# A nanobody against a RelE/ParE family toxin

An aspartate sat in the middle of the site, on a helix, its negative charge surrounded by isoleucine, leucine and valine side chains. It belonged to the target, a bacterial RelE/ParE family toxin from a type II toxin-antitoxin system. Every structure here was computed, and every effect on binding was judged from a modelled interface, with nothing measured.

Target sequence: MRPRHKYEVKIMPHATRSLKKLNRDRELLERIDREIQSLVENPRPQGCKKLRSSKHDNLYRLRVGDWRILYAIEDDKLIVLILEVVRRDSAYIDI

Starting nanobody: DVQLQASGGGSVQAGGSLRLSCVASQNISSSYSTGWYRQVPGSQRERVALIFGGAPLYAGSVEGRFTISRDNAKNSIYLQMNNLKPEDSAVYYCRASIGRVYWGQGTQVTVSS

The predicted pose of the binder on its target:
Amino acid sequence: MRPRHKYEVKIMPHATRSLKKLNRDRELLERIDREIQSLVENPRPQGCKKLRSSKHDNLYRLRVGDWRILYAIEDDKLIVLILEVVRRDSAYIDI
Amino acid sequence: DVQLQASGGGSVQAGGSLRLSCVASQNISSSYSTGWYRQVPGSQRERVALIFGGAPLYAGSVEGRFTISRDNAKNSIYLQMNNLKPEDSAVYYCRASIGRVYWGQGTQVTVSS
């Protein structure tokens, strides 16, 4: 069997702004790049956590060191939307 | 598989400019990360400029002097390098991440004082 599904990754505007702020942290950007690359083949990797949200049923987070990637999975379109990149200790991203 | 072909390198005096081009054999519009790395002999390959989710991210040593761009209609990635310095001398490689990492063959840039 050939690989079933590869997802297209889109970086949403808020995440783009966060990544720009992290530009000087070369190691972190390379780690984020690797983790996003893995989502292309498996949008629910080991270590991801589905988030509970009153508005959305498709939100996930993935840890990258002291940081988290917030993303949404649209399985019907084979799209992963990278919504935000924040430090792990941010209380807001736990929603 | 995607094949990337880099070109546009050459020799130039310090203060000069070069424009690198990288043509992909397939559509790269779905690549979330496309860009340029460089390597001098004896050192690790280092990031120069990366379009990551549509945002250009530059190494500090080239910011303000280099401009990365992508033309999806031509399946091409460009690096405009202005005000070149001898320390910019390296082999430049284009890179695209589409499920796996693809590298071009590299193009030599040599900047003399």
């Amino acid at each position: 069997m050939r690989p079933r599904h590869k997802y297209e990754v889109k970086i949403m505007p808020h995440a783009t702004r966060s990544l720009k702020k992290l530009n000087r942290d070369r190691e972190l950007l390379e780690r984020i790049d690797r983790e996003i690359q893995s989502l292309v083949e498996n949008p629910r990797p080991q270590g991801c956590k589905k988030l509970r949200s009153s508005k959305h049923d498709n939100l996930y987070r993935l840890r990258v060191g002291d940081w988290r990637i917030l993303y949404a999975i649209e399985d019907d379109k084979l799209i992963v939307l990278i919504l935000e990149v924040v430090r792990r200790d941010s209380a807001y991203i736990d929603i | 598989d995607v094949q990337l072909q880099a070109s546009g390198g050459g020799s130039v005096q310090a203060g000069g400019s070069l424009r690198l081009s990288c043509v992909a054999s397939q559509n790269i519009s779905s690549s979330y990360s496309t860009g340029w790395y460089r390597q001098v002999p004896g050192s690790q390959r280092e990031r120069v400029a990366l379009i990551f989710g549509g945002a250009p991210l530059y190494a500090g040593s080239v910011e303000g002097r280099f401009t990365i761009s992508r033309d999806n209609a031509k399946n091409s990635i460009y690096l405009q390098m202005n005000n070149l310095k001898p320390e910019d001398s390296a082999v430049y490689y284009c890179r695209a991440s589409i499920g796996r990492v693809y590298w071009g063959q590299g193009t030599q840039v040599t900047v003399s004082s």

Numbering ran sequentially along each chain, with no antibody scheme. All substitutions were in the nanobody, and each mutant was compared with the parent, the best design up to that point.

## CDR1 and CDR2 against the helices and strand

In Gly53Phe/Val101Gly, the CDR2 glycine had grazed target Ile11 and Thr16, and the CDR3 valine had rested on target Gln37. The mutant was predicted to bind less well than the parent. It could not be placed reliably, perhaps because the phenyl ring lacked room or because the valine contact was missed.

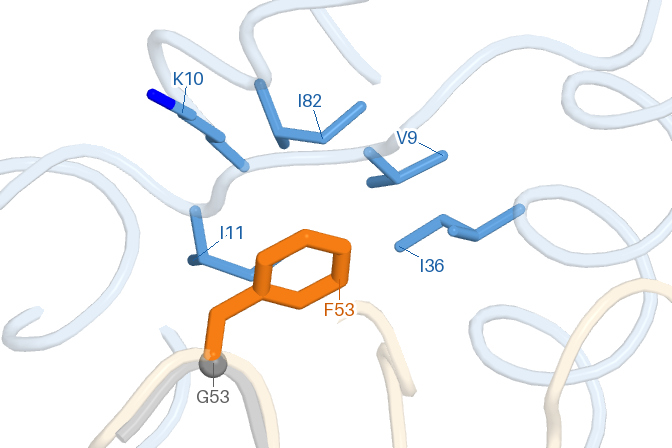
Gly53Phe on the parent's pose near target Val9, Ile11 and Ile36, with the old residue gray, the new orange and the target's blue. Dashes in these pictures mark polar contacts in a single prediction; the discussion ignores those that don't recur across predictions.

Ser30Tyr/Tyr32Leu changed CDR1. Ser30 had touched target Glu8, while Tyr32 had lain against target Val9, Asp33, Ile36, Gln37 and Val40, hydrogen bonding to Asp33 and to the backbone of Asp33 and Gln37. The predicted outcome was a large loss. No dependable complex emerged; leucine lacked the ring's breadth and polarity, though the bulk at 30 may also have mattered.

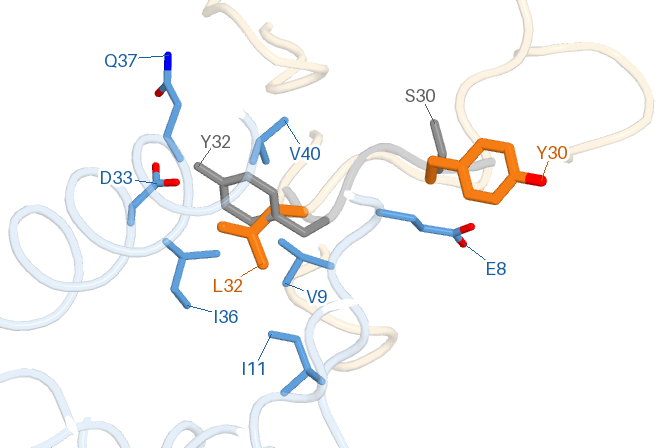
Ser30Tyr/Tyr32Leu on the parent's pose, with target Glu8, Val9, Asp33 and Ile36.

Tyr32Arg/Ser33Thr replaced the same tyrosine and a serine that had brushed target Asp33. Modelled affinity was far lower, and the pose was uncertain. Arginine could in principle pair with the aspartate, but probably suited the surrounding hydrocarbon poorly.

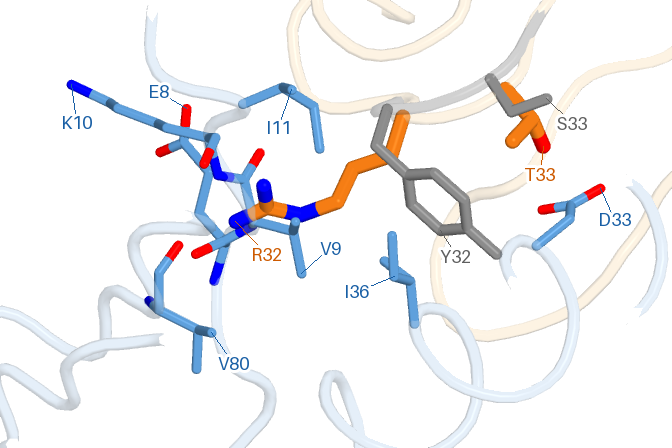
Tyr32Arg/Ser33Thr on the parent's pose, with target Val9, Ile11, Asp33 and Ile36.

Tyr32Trp/Tyr58Phe enlarged the ring on that patch and altered a CDR2 residue whose backbone had bonded to target Asn23. The pair seemed to diminish predicted affinity sharply. No trustworthy pose was available to explain why, although both substitutions removed a hydroxyl.

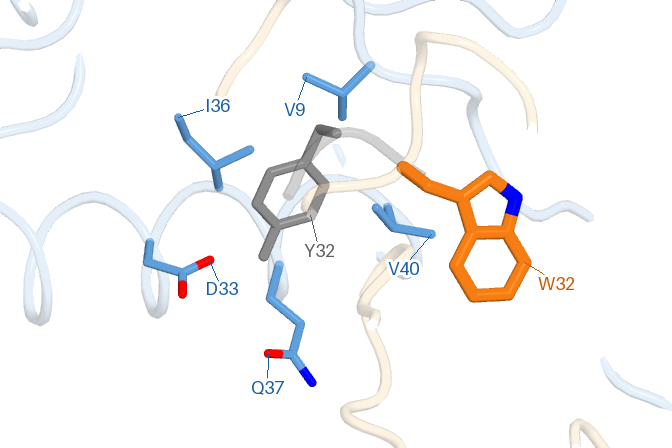
Tyr32Trp on the parent's pose, with target Val9, Asp33, Ile36, Gln37 and Val40.

Tyr32His/Leu57His changed the tyrosine along with a CDR2 leucine that had leaned on target Lys20, Asn23 and Leu29. The model suggested much looser binding and settled on no clear arrangement. Polar imidazoles may have been poor replacements for both nonpolar surfaces.

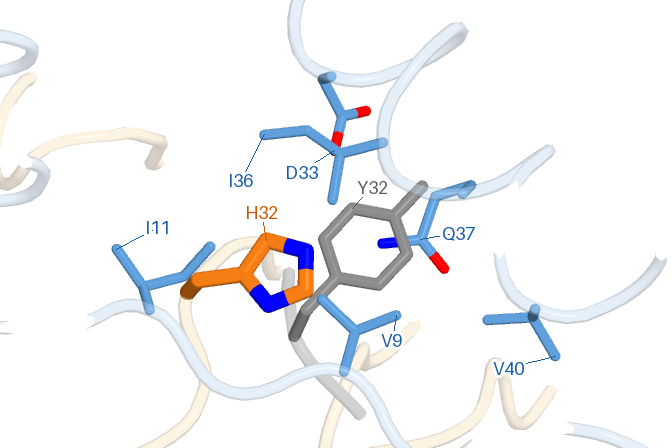
Tyr32His with target Val9, Ile11, Asp33 and Ile36.

Ser33Arg/Phe52Trp enlarged the serine beside target Asp33 and a CDR2 phenylalanine seated against target Leu19, Asp33 and Ile36. Modelled with the target, the mutant appeared a much weaker binder. Its placement was doubtful, possibly because the larger side chains crowded the same helix.

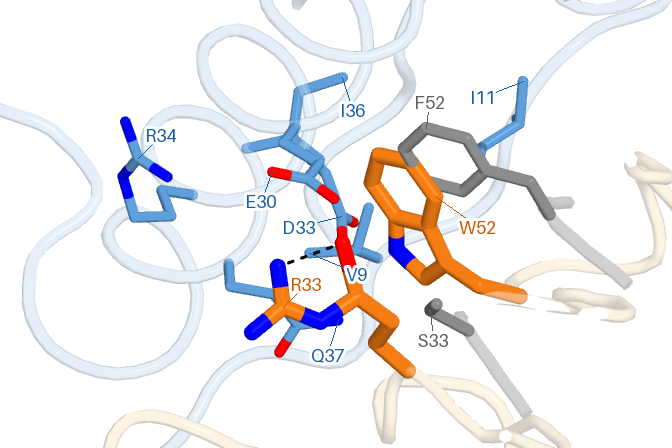
Ser33Arg/Phe52Trp with target Ile11, Glu30, Asp33 and Ile36.

Leu57Trp/Tyr58Asp altered the neighbours that met target Asn23, one by side chain and one by backbone. The target was expected to be bound far less well. No reliable pose resulted, so neither the indole's bulk nor the new charge could be singled out.

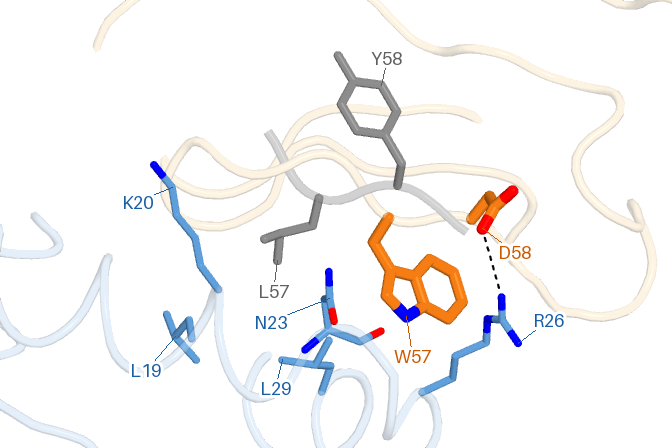
Leu57Trp/Tyr58Asp with target Lys20, Asn23, Arg26 and Leu29.

## Around target Asp33 and Asn23

Ser33Asn/Tyr58His took the serine just within reach of target Asp33 and the tyrosine whose backbone held target Asn23. The predicted outcome was a large improvement, and this mutant became the parent. Asn33 hydrogen bonded to target Asp33, His58 kept the backbone bond, and Gly53 gained a backbone bond to target Thr16. The longer amide plausibly reached a carboxylate that serine could not engage, though the substitutions were not tested separately.

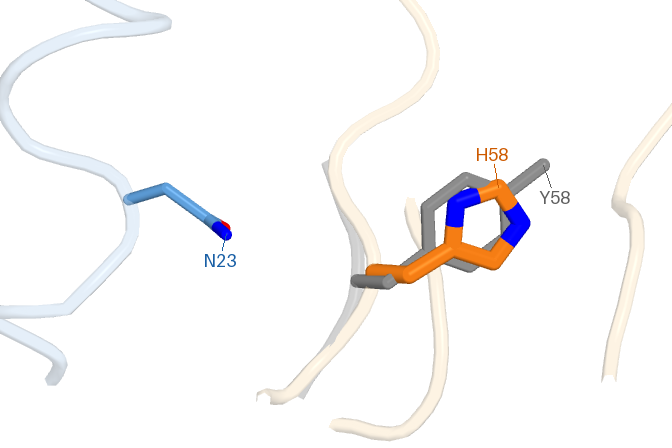
Tyr58His with target Asn23.

Tyr32Trp/Val101Leu came next. In this parent, Tyr32 covered target Val9, Ile11, Ile36 and Gln37 with its hydrogen bonds intact, and Val101 only skimmed target Gln37. Computed affinity was far lower. Trp32 covered the patch but made none of those bonds, Leu101 remained marginal, and Ser30 lost target Glu8. In this setting, nonpolar contact apparently could not make up for the missing polar ones.

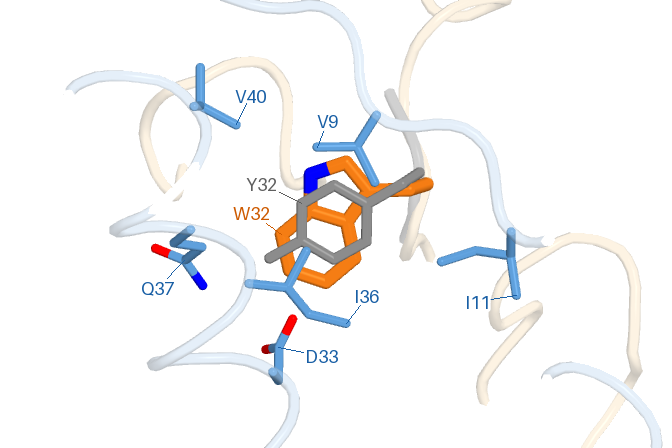
Tyr32Trp with target Val9, Ile11, Asp33, Ile36 and Gln37.

Leu57Gln/Arg100Leu replaced the leucine lying along target Lys20 and a CDR3 arginine that hardly met target Gln37. The pair was predicted to diminish affinity greatly, leaving the pose unresolved. Glutamine may have matched the lysine's aliphatic stem less well than leucine had.

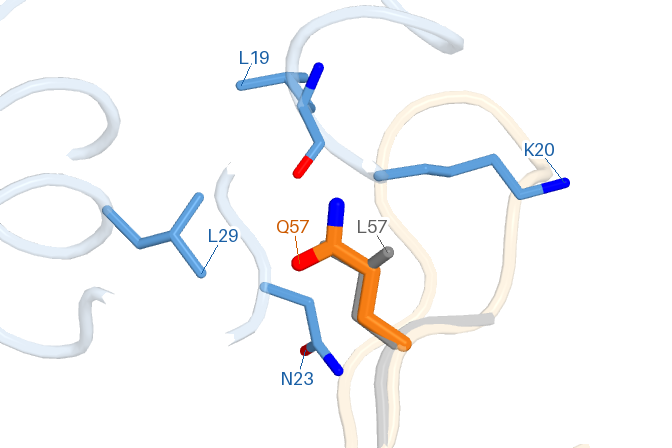
Leu57Gln on the parent's pose, with target Leu19, Lys20, Asn23 and Leu29.

Ser30Asn/Tyr32Arg changed the serine against target Glu8 and the ring over target Val9 and Ile36. The model suggested much looser binding, with no credible complex. Arginine at 32 had now fared badly with different partners, consistent with a preference for an aromatic ring.

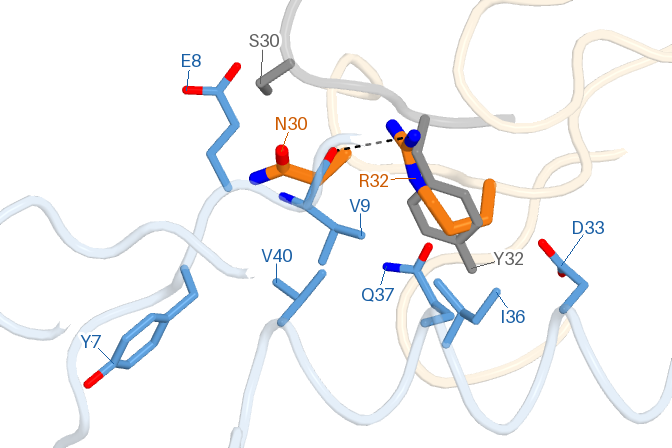
Ser30Asn/Tyr32Arg with target Glu8, Val9, Asp33 and Ile36.

Tyr32Trp/Leu50Gln exchanged that ring again, together with a CDR2 leucine that had no lasting target contact. The modelled mutant appeared a stronger binder and became the parent. The nanobody shifted: Gln50 hydrogen bonded to target Asp33, while Trp32 only brushed target Gln37. Ser30 traded simple contact with target Glu8 for a hydrogen bond, and Ser31 bonded to target Val9 and Gln37. Glu46 lost a salt bridge to target Arg26, and Phe52 left target Leu19. Since tryptophan had accompanied earlier losses, Gln50 may have made the difference by giving the aspartate another partner.

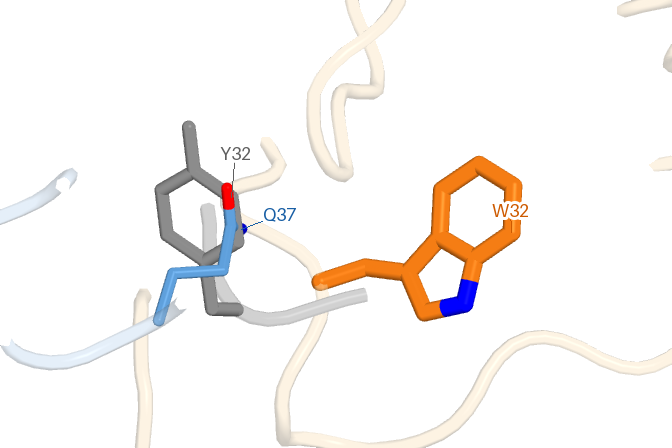
Tyr32Trp with target Gln37, the parent laid onto the mutant's pose.

## CDR3 and the flanking contacts

Ser30Thr/Gly53Ala added a methyl to the serine bonded to target Glu8 and to the glycine paired backbone to backbone with target Ile11. The target was predicted to be bound far less well, and no firm pose was found. As with phenylalanine earlier, a side chain at 53 may have obstructed the close backbone approach, though threonine could have contributed.

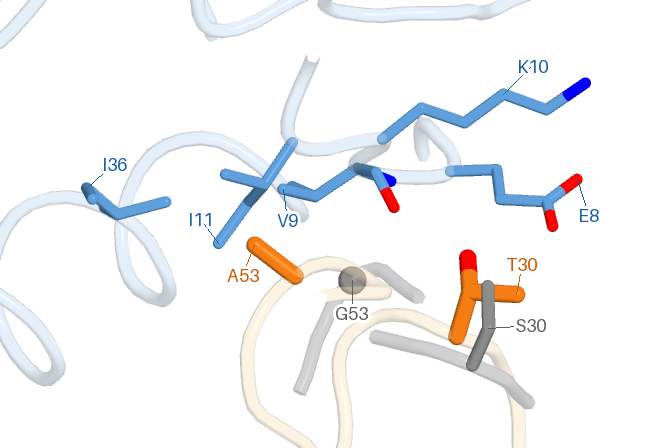
Ser30Thr/Gly53Ala on the parent's pose, with target Glu8, Val9 and Ile11.

Ser97Arg/Val101Leu lay in CDR3, where the serine's backbone had bonded to target Gln37 and the valine now had no stable contact. The computed outcome was an improvement, and both substitutions were carried forward. Arg97 formed a salt bridge with target Asp33 and lay along target Gln37, while Leu101 grazed the aspartate. The pose moved again, bringing Trp32 onto target Val9 and Ile11 with a hydrogen bond to Asp33, at the cost of the bonds from Ser30 and Ser31. Charge pairing and the reseated indole were the likeliest reasons for the gain.

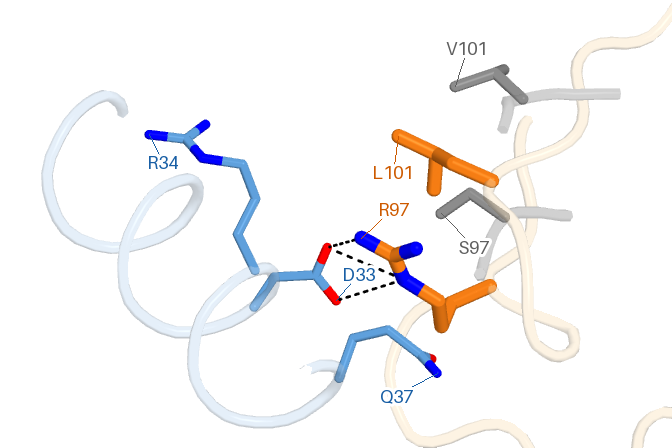
Ser97Arg/Val101Leu with target Asp33, Arg34 and Gln37.

Leu57Trp/Gly99Leu enlarged the leucine against target Lys20 and Asn23 and the CDR3 glycine whose backbone bonded to target Gln37. Predicted affinity was far lower, with no secure placement. Either site may have lacked room, or CDR3 may have needed glycine's flexibility.

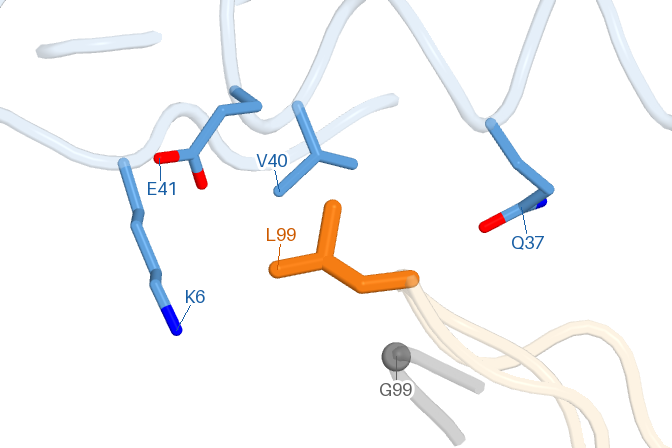
Gly99Leu with target Gln37, Val40 and Glu41.

Phe52Asp/Leu57Ser changed that leucine and the phenylalanine, by now nestled among target Ile11, Leu19, Leu29, Ile32, Asp33 and Ile36. The pair seemed to cut modelled affinity severely, and the complex was ill defined. A carboxylate in a greasy hollow beside the target's aspartate was probably costly, and serine offered little nonpolar surface.

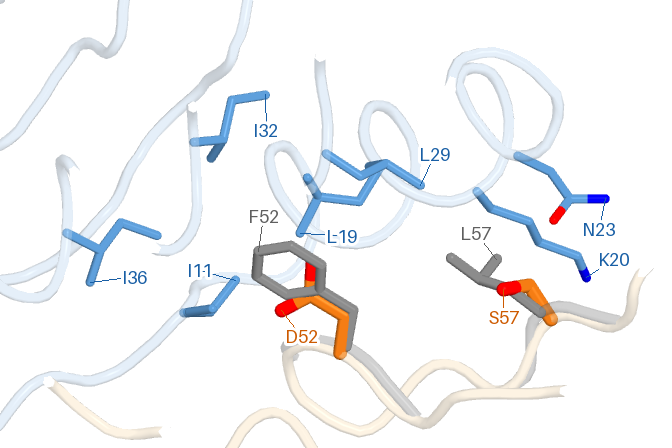
Phe52Asp/Leu57Ser on the parent's pose, with target Ile11, Leu19, Lys20, Leu29 and Ile36.

Thr34Leu/His58Tyr altered a CDR1 threonine without regular target contact and restored the original residue at the backbone bond to target Asn23. The model suggested essentially unchanged binding, so the parent was kept. Leu34 stayed clear of the target and Tyr58 kept the bond, which hinted that Asn33, more than His58, had driven their earlier joint gain.

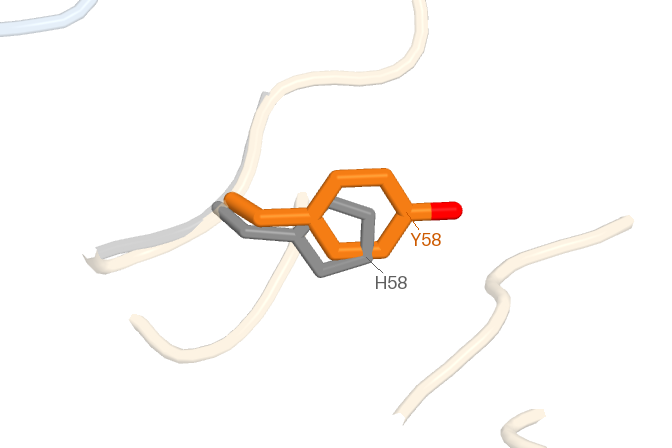
His58Tyr, with no target residue close enough to be drawn.

Asn33Ser/Leu57Gln replaced the asparagine that touched and bonded to target Asp33 and the leucine against target Lys20 and Asn23. In the model, the mutant appeared a much weaker binder. It had no convincing pose; the shorter reach at 33 and the added polarity at 57 were both plausible causes.

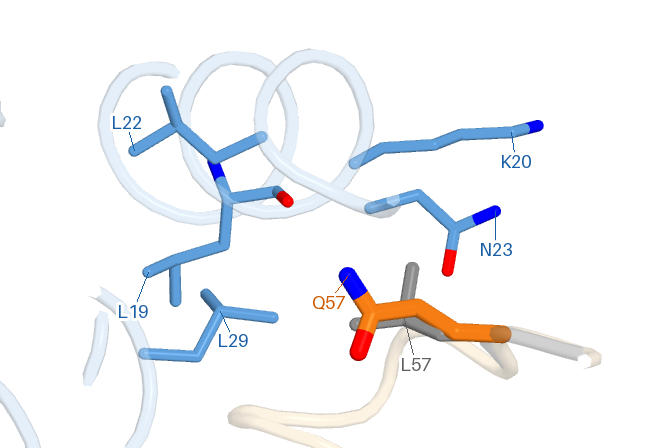
Leu57Gln on the parent's pose, with target Leu19, Lys20, Asn23 and Leu29.

## The whole interface

The best design carried Tyr32Trp/Ser33Asn/Leu50Gln/Tyr58His/Ser97Arg/Val101Leu. It was predicted to bind far better than the start, through a confidently modelled interface.

Its sequence: DVQLQASGGGSVQAGGSLRLSCVASQNISSSWNTGWYRQVPGSQRERVAQIFGGAPLHAGSVEGRFTISRDNAKNSIYLQMNNLKPEDSAVYYCRARIGRLYWGQGTQVTVSS

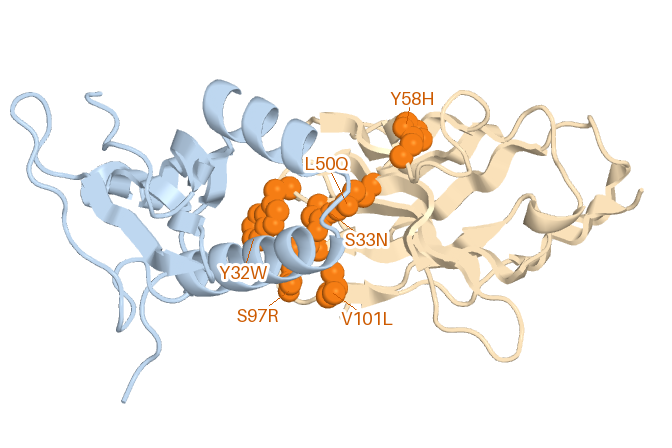
The final complex, target pale blue and nanobody pale orange, with side chains that differ from the start as orange spheres.

The predictions favored surrounding target Asp33 with hydrogen bond donors and positive charge, supplied by the nanobody's Trp32, Asn33 and Arg97. Gln50 arrived with a gain, although its bond was not among the final contacts. Nearby, they favored aromatic cover, with Phe52 in the hollow lined by target Leu19, Leu29 and Ile32, and a hydrogen-bonding ring at 32 over target Val9, Ile11, Ile36 and Val40. Tryptophan served there only in designs that also had Gln50.

At the edges, the models favored Leu57 along target Lys20, and glycines at 53 and 99 making backbone bonds to target Thr16 and Gln37. Framework Arg47 and the backbone of residue 58, either histidine or tyrosine, held target Asn23, while Arg95 paired with target Glu30.

The predictions argued against leucine, histidine or arginine at 32, charge or extra bulk at 52, side chains at 53 or 99, larger residues at 30, and polar or bulky replacements for Leu57. Each of these was tried only alongside another substitution, so the warnings remained inferences.